# Substitutions in a minibinder for a helix-turn-helix protein

The target was a helix-turn-helix DNA binding domain protein.

Target sequence: MTDRPKAKPSHEPSQDLTDAQAAMDEAWKVYEEKRHAYRKAIADELRASGISHAKMAALTSYTEETVRHIAREYKVPPKRKPTVRPLKD

Starting binder sequence: MSPEEILEEFKRELAEAIRFYEENKDANAALLAMFEAYQKHRELLYEKLERAKEEGDEEKAAETRQYIKRLNSAFDRVVDYIDKEAAKQQ

The predicted pose of the binder on its target:
Amino acid sequence: MTDRPKAKPSHEPSQDLTDAQAAMDEAWKVYEEKRHAYRKAIADELRASGISHAKMAALTSYTEETVRHIAREYKVPPKRKPTVRPLKD
Amino acid sequence: MSPEEILEEFKRELAEAIRFYEENKDANAALLAMFEAYQKHRELLYEKLERAKEEGDEEKAAETRQYIKRLNSAFDRVVDYIDKEAAKQQ
């Protein structure tokens, strides 16, 4: 026969609540992964295309200010105007 | 609630989460609270965007998209801040 019942513990979460918490934690992990990938993709596109931060912002879900911060974070070189002279000299 | 009021409320919730982080140094708790607030306010803005599109109101749709961009940017900046500050504490 089992021992006497022990004192009831404090509230224990249901499986539904536990599952919901786990789902929220997983959603956060996925968000952070996609956020980092998205920021990198923006930086890579800026580097490859040379378009302005304003034009990139128009193509993304971020403001120009955020695009500028992303470019700095990922070390995208400053945009320079083309020169009509050869770079030699 | 207007798109502007939605954004302002979200920014207030971000400020509260930042204060919580700075007082408790619990990045995970702060970020999860912000994420919940982000999901809520994002949903509200997308509901307004969908209504504007259904009504054919292109001007309101464009305006709402700008508020969505501002929401996304505000969240990204604070997430980035807390991530970097938490890394310094270790």
């Amino acid at each position: 026969m089992t021992d006497r019942p022990k004192a009831k513990p404090s509230h224990e979460p249901s499986q539904d609540l536990t599952d919901a918490q786990a789902a929220m934690d997983e959603a956060w992990k996925v968000y952070e992964e996609k956020r980092h990938a998205y920021r990198k993709a923006i930086a890579d596109e800026l580097r490859a295309s040379g378009i302005s931060h304003a034009k990139m912002a128009a193509l993304t879900s971020y403001t120009e200010e955020t695009v500028r911060h992303i470019a700095r974070e990922y070390k995208v070189p400053p945009k320079r105007k083309p020169t009509v002279r050869p770079l030699k000299d | 609630m207007s798109p502007e009021e939605i954004l302002e409320e979200f920014k207030r919730e971000l400020a509260e989460a930042i204060r919580f982080y700075e007082e408790n140094k619990d990045a995970n708790a702060a970020l999860l609270a912000m994420f919940e607030a982000y999901q809520k306010h994002r949903e509200l803005l997308y509901e307004k965007l969908e209504r504007a599109k259904e009504e054919g109101d292109e001007e309101k749709a464009a305006e709402t998209r700008q508020y969505i961009k501002r929401l996304n940017s505000a969240f990204d900046r604070v997430v980035d801040y807390i991530d970097k500050e938490a890394a310094k504490q270790q």

All structures and binding outcomes described here were computed rather than measured.

## V79E

The V79E candidate was set against the starting design, the first parent, and its predicted binding was far inferior. V79, on the binder's third helix, had rested against target W28 and R35. With glutamate there, the binder could not be placed reliably on the target. Despite the nearby arginine, burying a charge beside the tryptophan ring was probably too costly. Valine was retained.

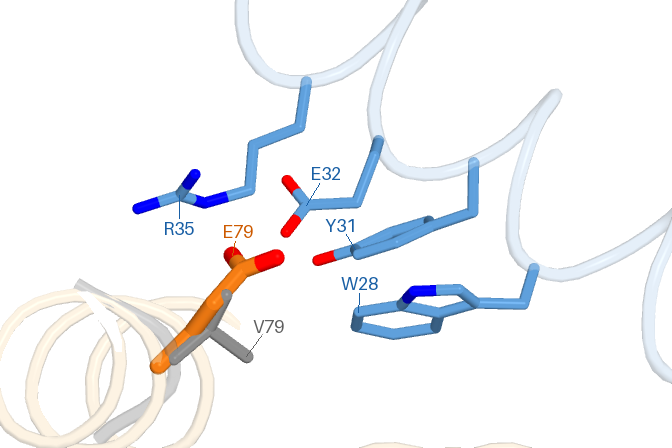
V79E laid onto the parent's pose, with the old side chain in gray, the new one in orange and target W28, Y31, E32 and R35 in blue. Each close-up shows one of several predicted models, with close polar atoms joined by dashes; the text goes by what most predictions agree on, which may be fewer bonds.

## E36Q

Versus the parent, the E36Q candidate was predicted to be the stronger binder. E36, on the binder's second helix, had made no consistent contact, whereas glutamine lay against target M24. A neutral amide is easier to withdraw from water than a carboxylate, which may have let it settle beside the nonpolar methionine. This candidate became the parent.

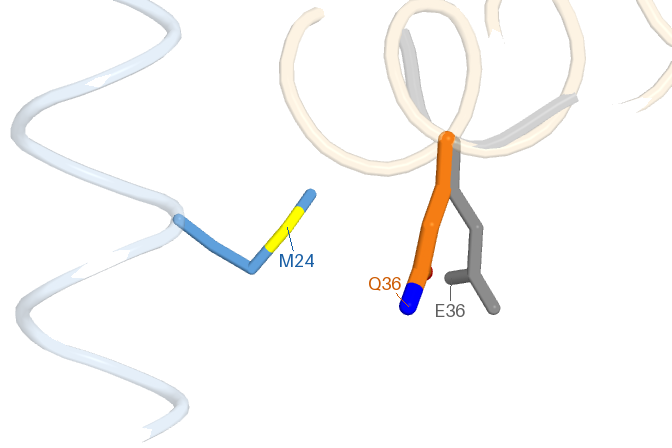
E36Q beside target M24.

## D76Y/D80R

For the D76Y/D80R candidate, the modelled interface bound far worse. Both aspartates, on the binder's third helix, had formed salt bridges with target R35 and R39. D76 had also touched target Y62, and D80 had hydrogen-bonded to target H69.

The candidate had no dependable bound arrangement. Removing both acids and bringing a positive charge toward the arginines probably outweighed any relief of repulsion between D80 and target E73, although the two substitutions could not be judged separately. Neither was kept.

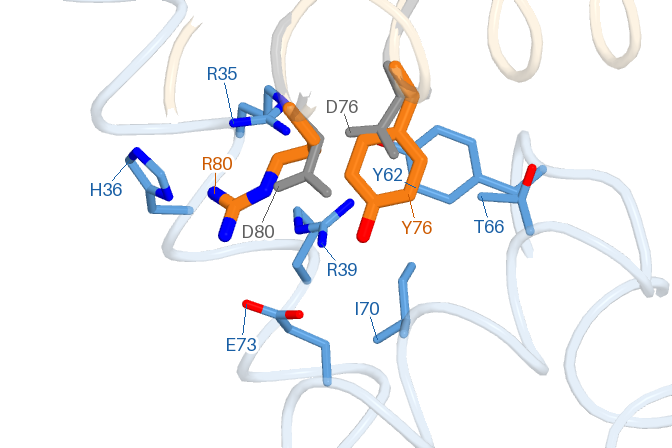
D76Y/D80R laid onto the parent's pose, near target R35, R39, Y62 and E73.

## L31G

L31G made predicted binding stronger. The leucine, on the binder's second helix, had leaned on target W28, which glycine only grazed. Elsewhere, binder D76 gained a hydrogen bond to target Y62. Glycine usually costs a helix some stability, but removing the side chain may have let the binder seat more comfortably around the bulky tryptophan. L31G was carried forward with E36Q.

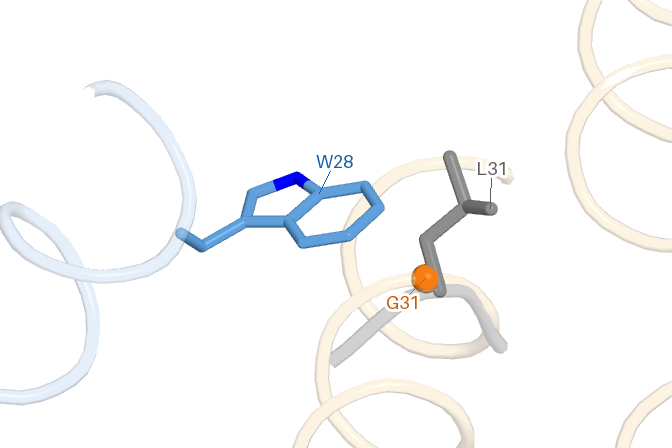
L31G beside target W28.

## K69M

Following K69M, the target was expected to be bound far more weakly than by the parent. K69, on the binder's third helix, had donated hydrogen bonds to the backbone of target A57 and T60 while lying along target loop residues S61 and Y62. Methionine kept only the S61 contact. It resembles lysine's flexible stem but cannot donate to backbone carbonyls, so the ammonium tip appeared to be an important anchor. Lysine stayed.

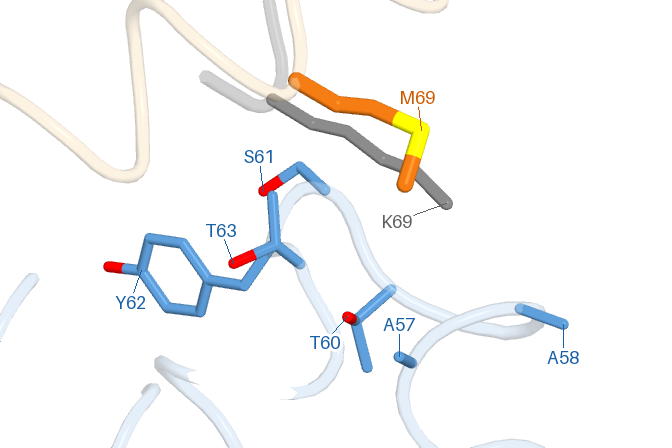
K69M near target A57, T60, S61 and Y62.

## G31F

With G31F, computed affinity worsened sharply. Phenylalanine restored packing between this second-helix position and target W28, but the hydrogen bond from binder D76 to target Y62 disappeared. Both leucine and phenylalanine had thus made fuller contact than glycine and fared worse, suggesting that bulk here disturbed the fit elsewhere. The parent kept G31.

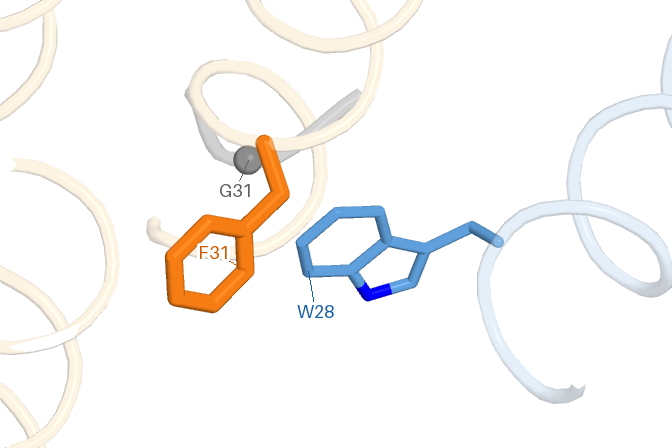
G31F beside target W28.

## F35L/N72R

When the F35L/N72R candidate was compared with the parent, its predicted binding was far inferior. F35, on the binder's second helix, had covered target M24, A27, W28 and Y31. N72, on its third, had hydrogen-bonded to the backbone of target S61 and touched target Y62.

No well-defined complex emerged. Leucine may have underfilled the hydrophobic patch, or arginine may have been too long for the site beside the loop. Both substitutions were discarded.

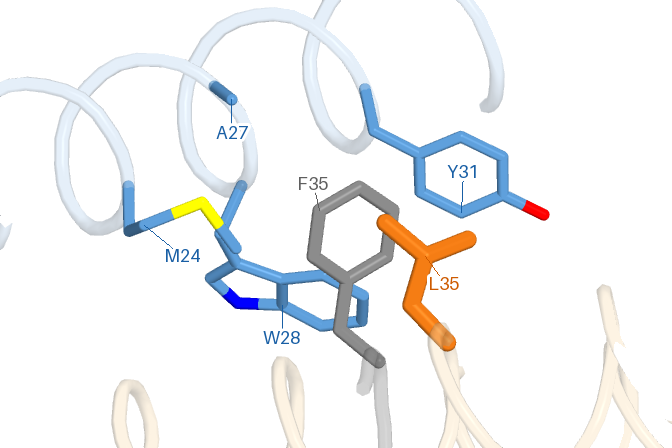
F35L among target M24, A27, W28 and Y31.

## D83L

Relative to the parent, the D83L candidate was predicted to be much the weaker binder. D83, late in the binder's third helix, had sat near the like charge of target E32. Leucine removed that repulsion but only brushed target E32 and R35, and binder F75 lost contact with target W28. These charged surroundings may have suited a polar residue better, though the contacts did not fully explain so large a loss. Aspartate was retained.

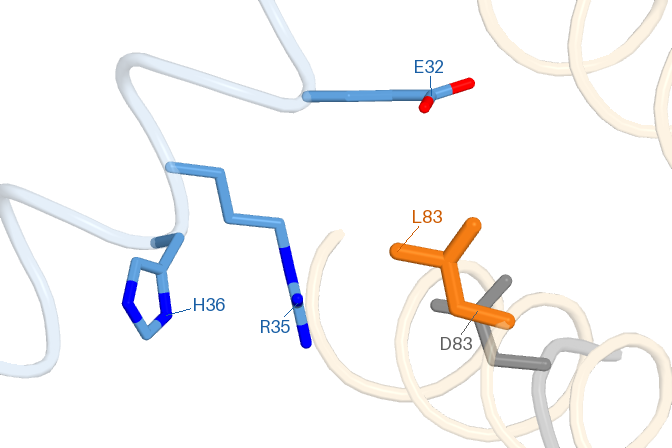
D83L near target E32, R35 and H36.

## K69E

For the K69E candidate, modelled binding was far worse. Binder K69 had tied the third helix to the backbone of target A57 and T60, and with glutamate no trustworthy placement was found. Carbonyl oxygens at the end of a helix favor a positive hydrogen-bond donor. Neither glutamate nor methionine supplied one, which plausibly accounted for both results. The parent was unchanged.

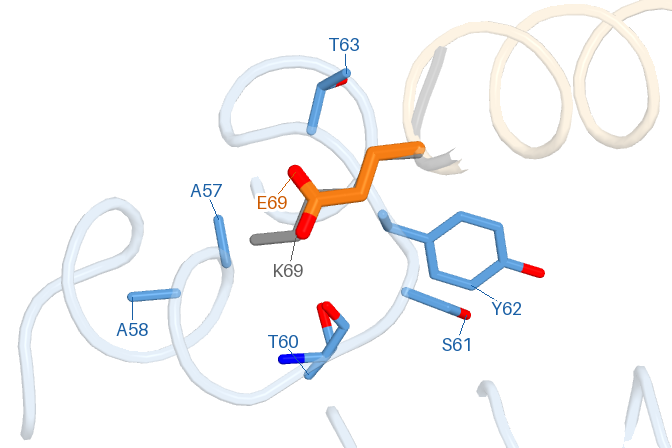
K69E laid onto the parent's pose, near target A57, T60, S61 and Y62.

## G31S/F35L

G31S/F35L made predicted binding much weaker. On the binder's second helix, G31 had skimmed target W28, while F35, a turn away, had spanned the target patch from M24 to Y31. The candidate's position on the target was too uncertain to assign new contacts. F35L had now appeared in two unfavorable pairs, casting suspicion on the loss of the ring, but serine's contribution remained unknown. Neither substitution was adopted.

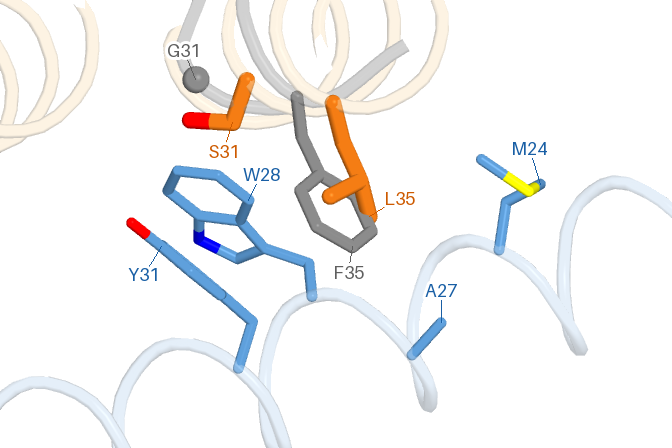
G31S/F35L with target M24, A27, W28 and Y31.

## L32P/N72Y

After L32P/N72Y, the target was expected to be held far less well than by the parent. L32, on the binder's second helix, had contacted target D25 and W28, and proline reached only W28. On the third helix, tyrosine lay against target S61 and Y62 and hydrogen-bonded to Y62, but gave up asparagine's bond to the S61 backbone.

Binder K69 also lost its packing with target Y62, binder S73 a hydrogen bond to target T63, and binder F75 its contact with target W28. A proline-distorted helix or an oversized tyrosine could each have caused this wider loosening. The pair was dropped.

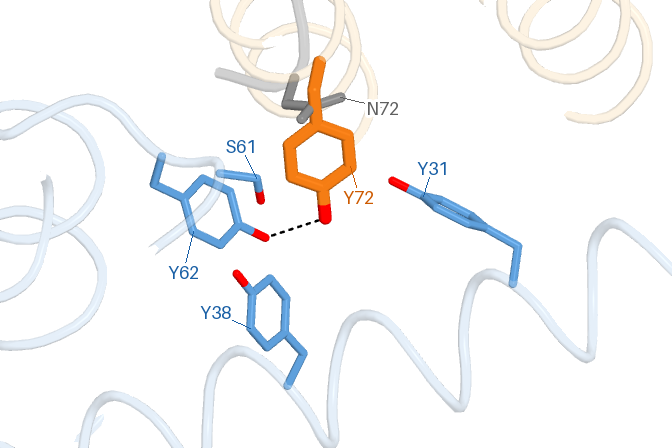
N72Y near target Y31, Y38, S61 and Y62.

## F35Y/V79P

With F35Y/V79P, computed affinity fell steeply. Binder F35 and V79 had met target W28 from the second and third helices respectively, and the candidate showed no settled binding mode. Tyrosine may have pushed a hydroxyl into a nonpolar contact, while proline, lacking a backbone amide hydrogen, may have disrupted the third helix. Their effects were not separable, and the parent stood.

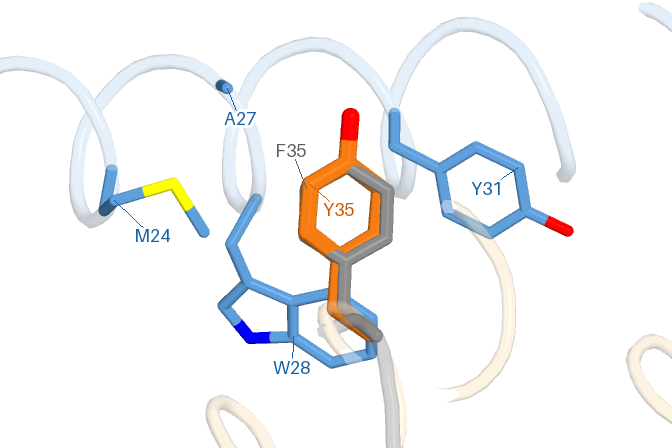
F35Y laid onto the parent's pose, among target M24, A27, W28 and Y31.

## F35I

Set against the parent, the F35I candidate showed far inferior predicted binding. The binder's phenylalanine had bridged target M24, A27, W28 and Y31, whereas isoleucine yielded no reliable complex. This substitution isolated the position and indicated that hydrophobicity alone was insufficient. A short, β-branched side chain probably could not match the reach and flat face of the ring. F35 was kept.

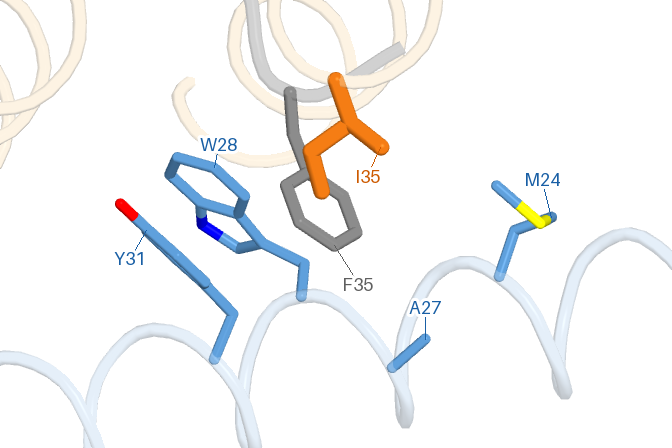
F35I among target M24, A27, W28 and Y31.

## D76G

Versus the parent, the D76G candidate was modelled as a far weaker binder. From the binder's third helix, D76 had paired with target R35 and R39 and hydrogen-bonded to target Y62. With glycine the docking became uncertain, even though binder D80 remained. Loss of the carboxylate was the likely cause, perhaps compounded by a more flexible helix. The substitution was not retained.

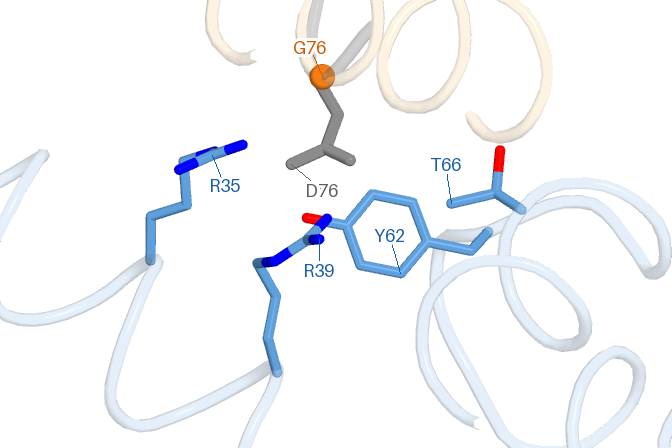
D76G laid onto the parent's pose, near target R35, R39, Y62 and T66.

## F35S/F75I

For the F35S/F75I candidate, the interface was predicted to bind far worse. Binder F35 on the second helix and F75 on the third had both pressed against target W28 and Y31. Without these rings, no clear bound geometry emerged. Given the F35I result, a small polar serine might have been enough to cause the decline, so little could be concluded about F75I. Neither was carried forward.

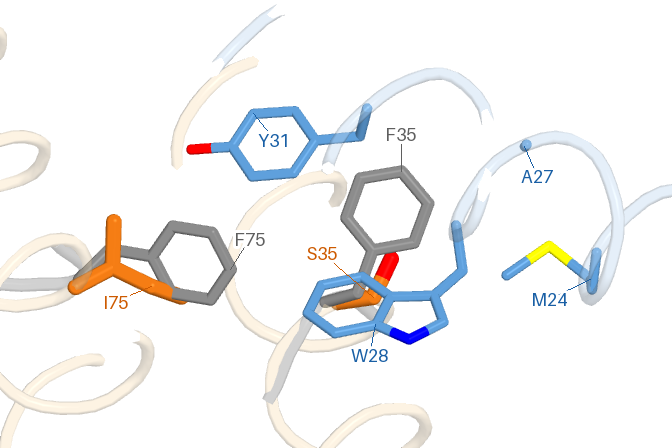
F35S/F75I laid onto the parent's pose, with target M24, A27, W28 and Y31.

## N28K/F75M

N28K/F75M made predicted binding stronger. N28, on the binder's second helix, had scarcely reached target W28, whereas lysine formed a salt bridge with target D25. On the third helix, methionine preserved F75's contact with target Y31 but not with target W28.

Binder D76 lost its backbone hydrogen bond with target R35 and its hydrogen bond to target Y62, and binder D80 lost its salt bridge to target R35. The new ion pair, the flexibility of methionine, or both may have outweighed these losses, but neither substitution was tried alone. Both were kept.

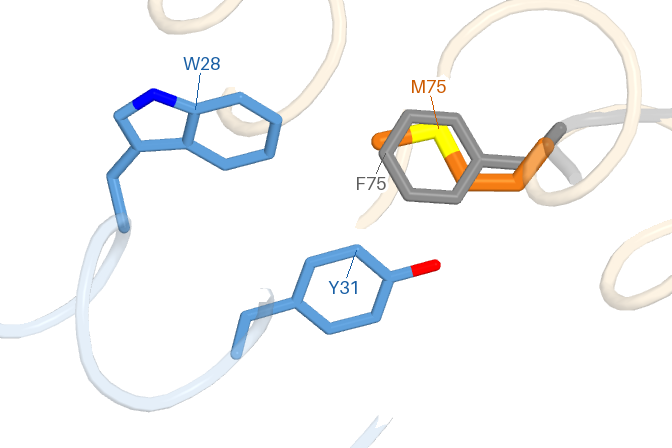
F75M beside target W28 and Y31.

## N28K/L31G/E36Q/F75M

The best design combined these four substitutions. It was predicted to bind far better than the starting design, and its interface was modelled with confidence.

Final binder sequence: MSPEEILEEFKRELAEAIRFYEENKDAKAAGLAMFQAYQKHRELLYEKLERAKEEGDEEKAAETRQYIKRLNSAMDRVVDYIDKEAAKQQ

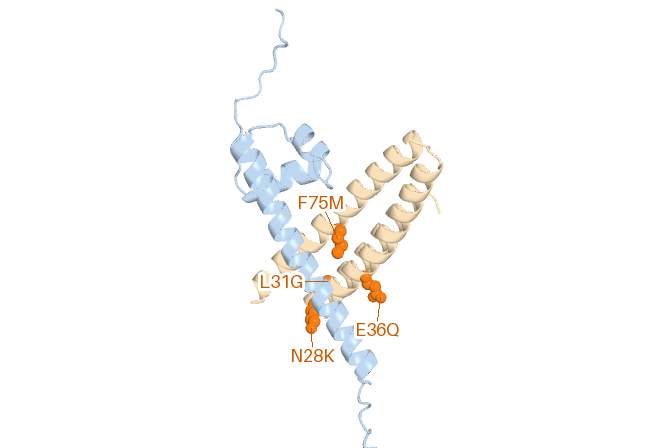
The whole final complex, with the target in pale blue, the binder in pale orange and the side chains that differ from the start as orange spheres.

## What the predictions favored

The target's nonpolar patch of M24, A27, W28 and Y31 was best served by phenylalanine at binder position 35, supported by the hydrophobic L32, V79 and M75. Around that core, the predictions favored glycine over bulky residues at binder position 31 and glutamine over glutamate at 36. Binder K28, favored together with M75, complemented target D25.

The target's polar surface called for matched charges and hydrogen bonds. Acids at binder positions 76, 80 and 83 faced target R35 and R39, and binder K84 paired with target E73. Binder K69, N72 and S73 bonded to the target backbone between A57 and T63, with lysine preferred to both alternatives tried at 69.

The predictions argued against removing the binder's ring at 35, its positive donor at 69 or its acids at 76 and 83, and against placing an acid at 79. Prolines within the binding helices also appeared unfavorable, although they were tried only alongside other substitutions.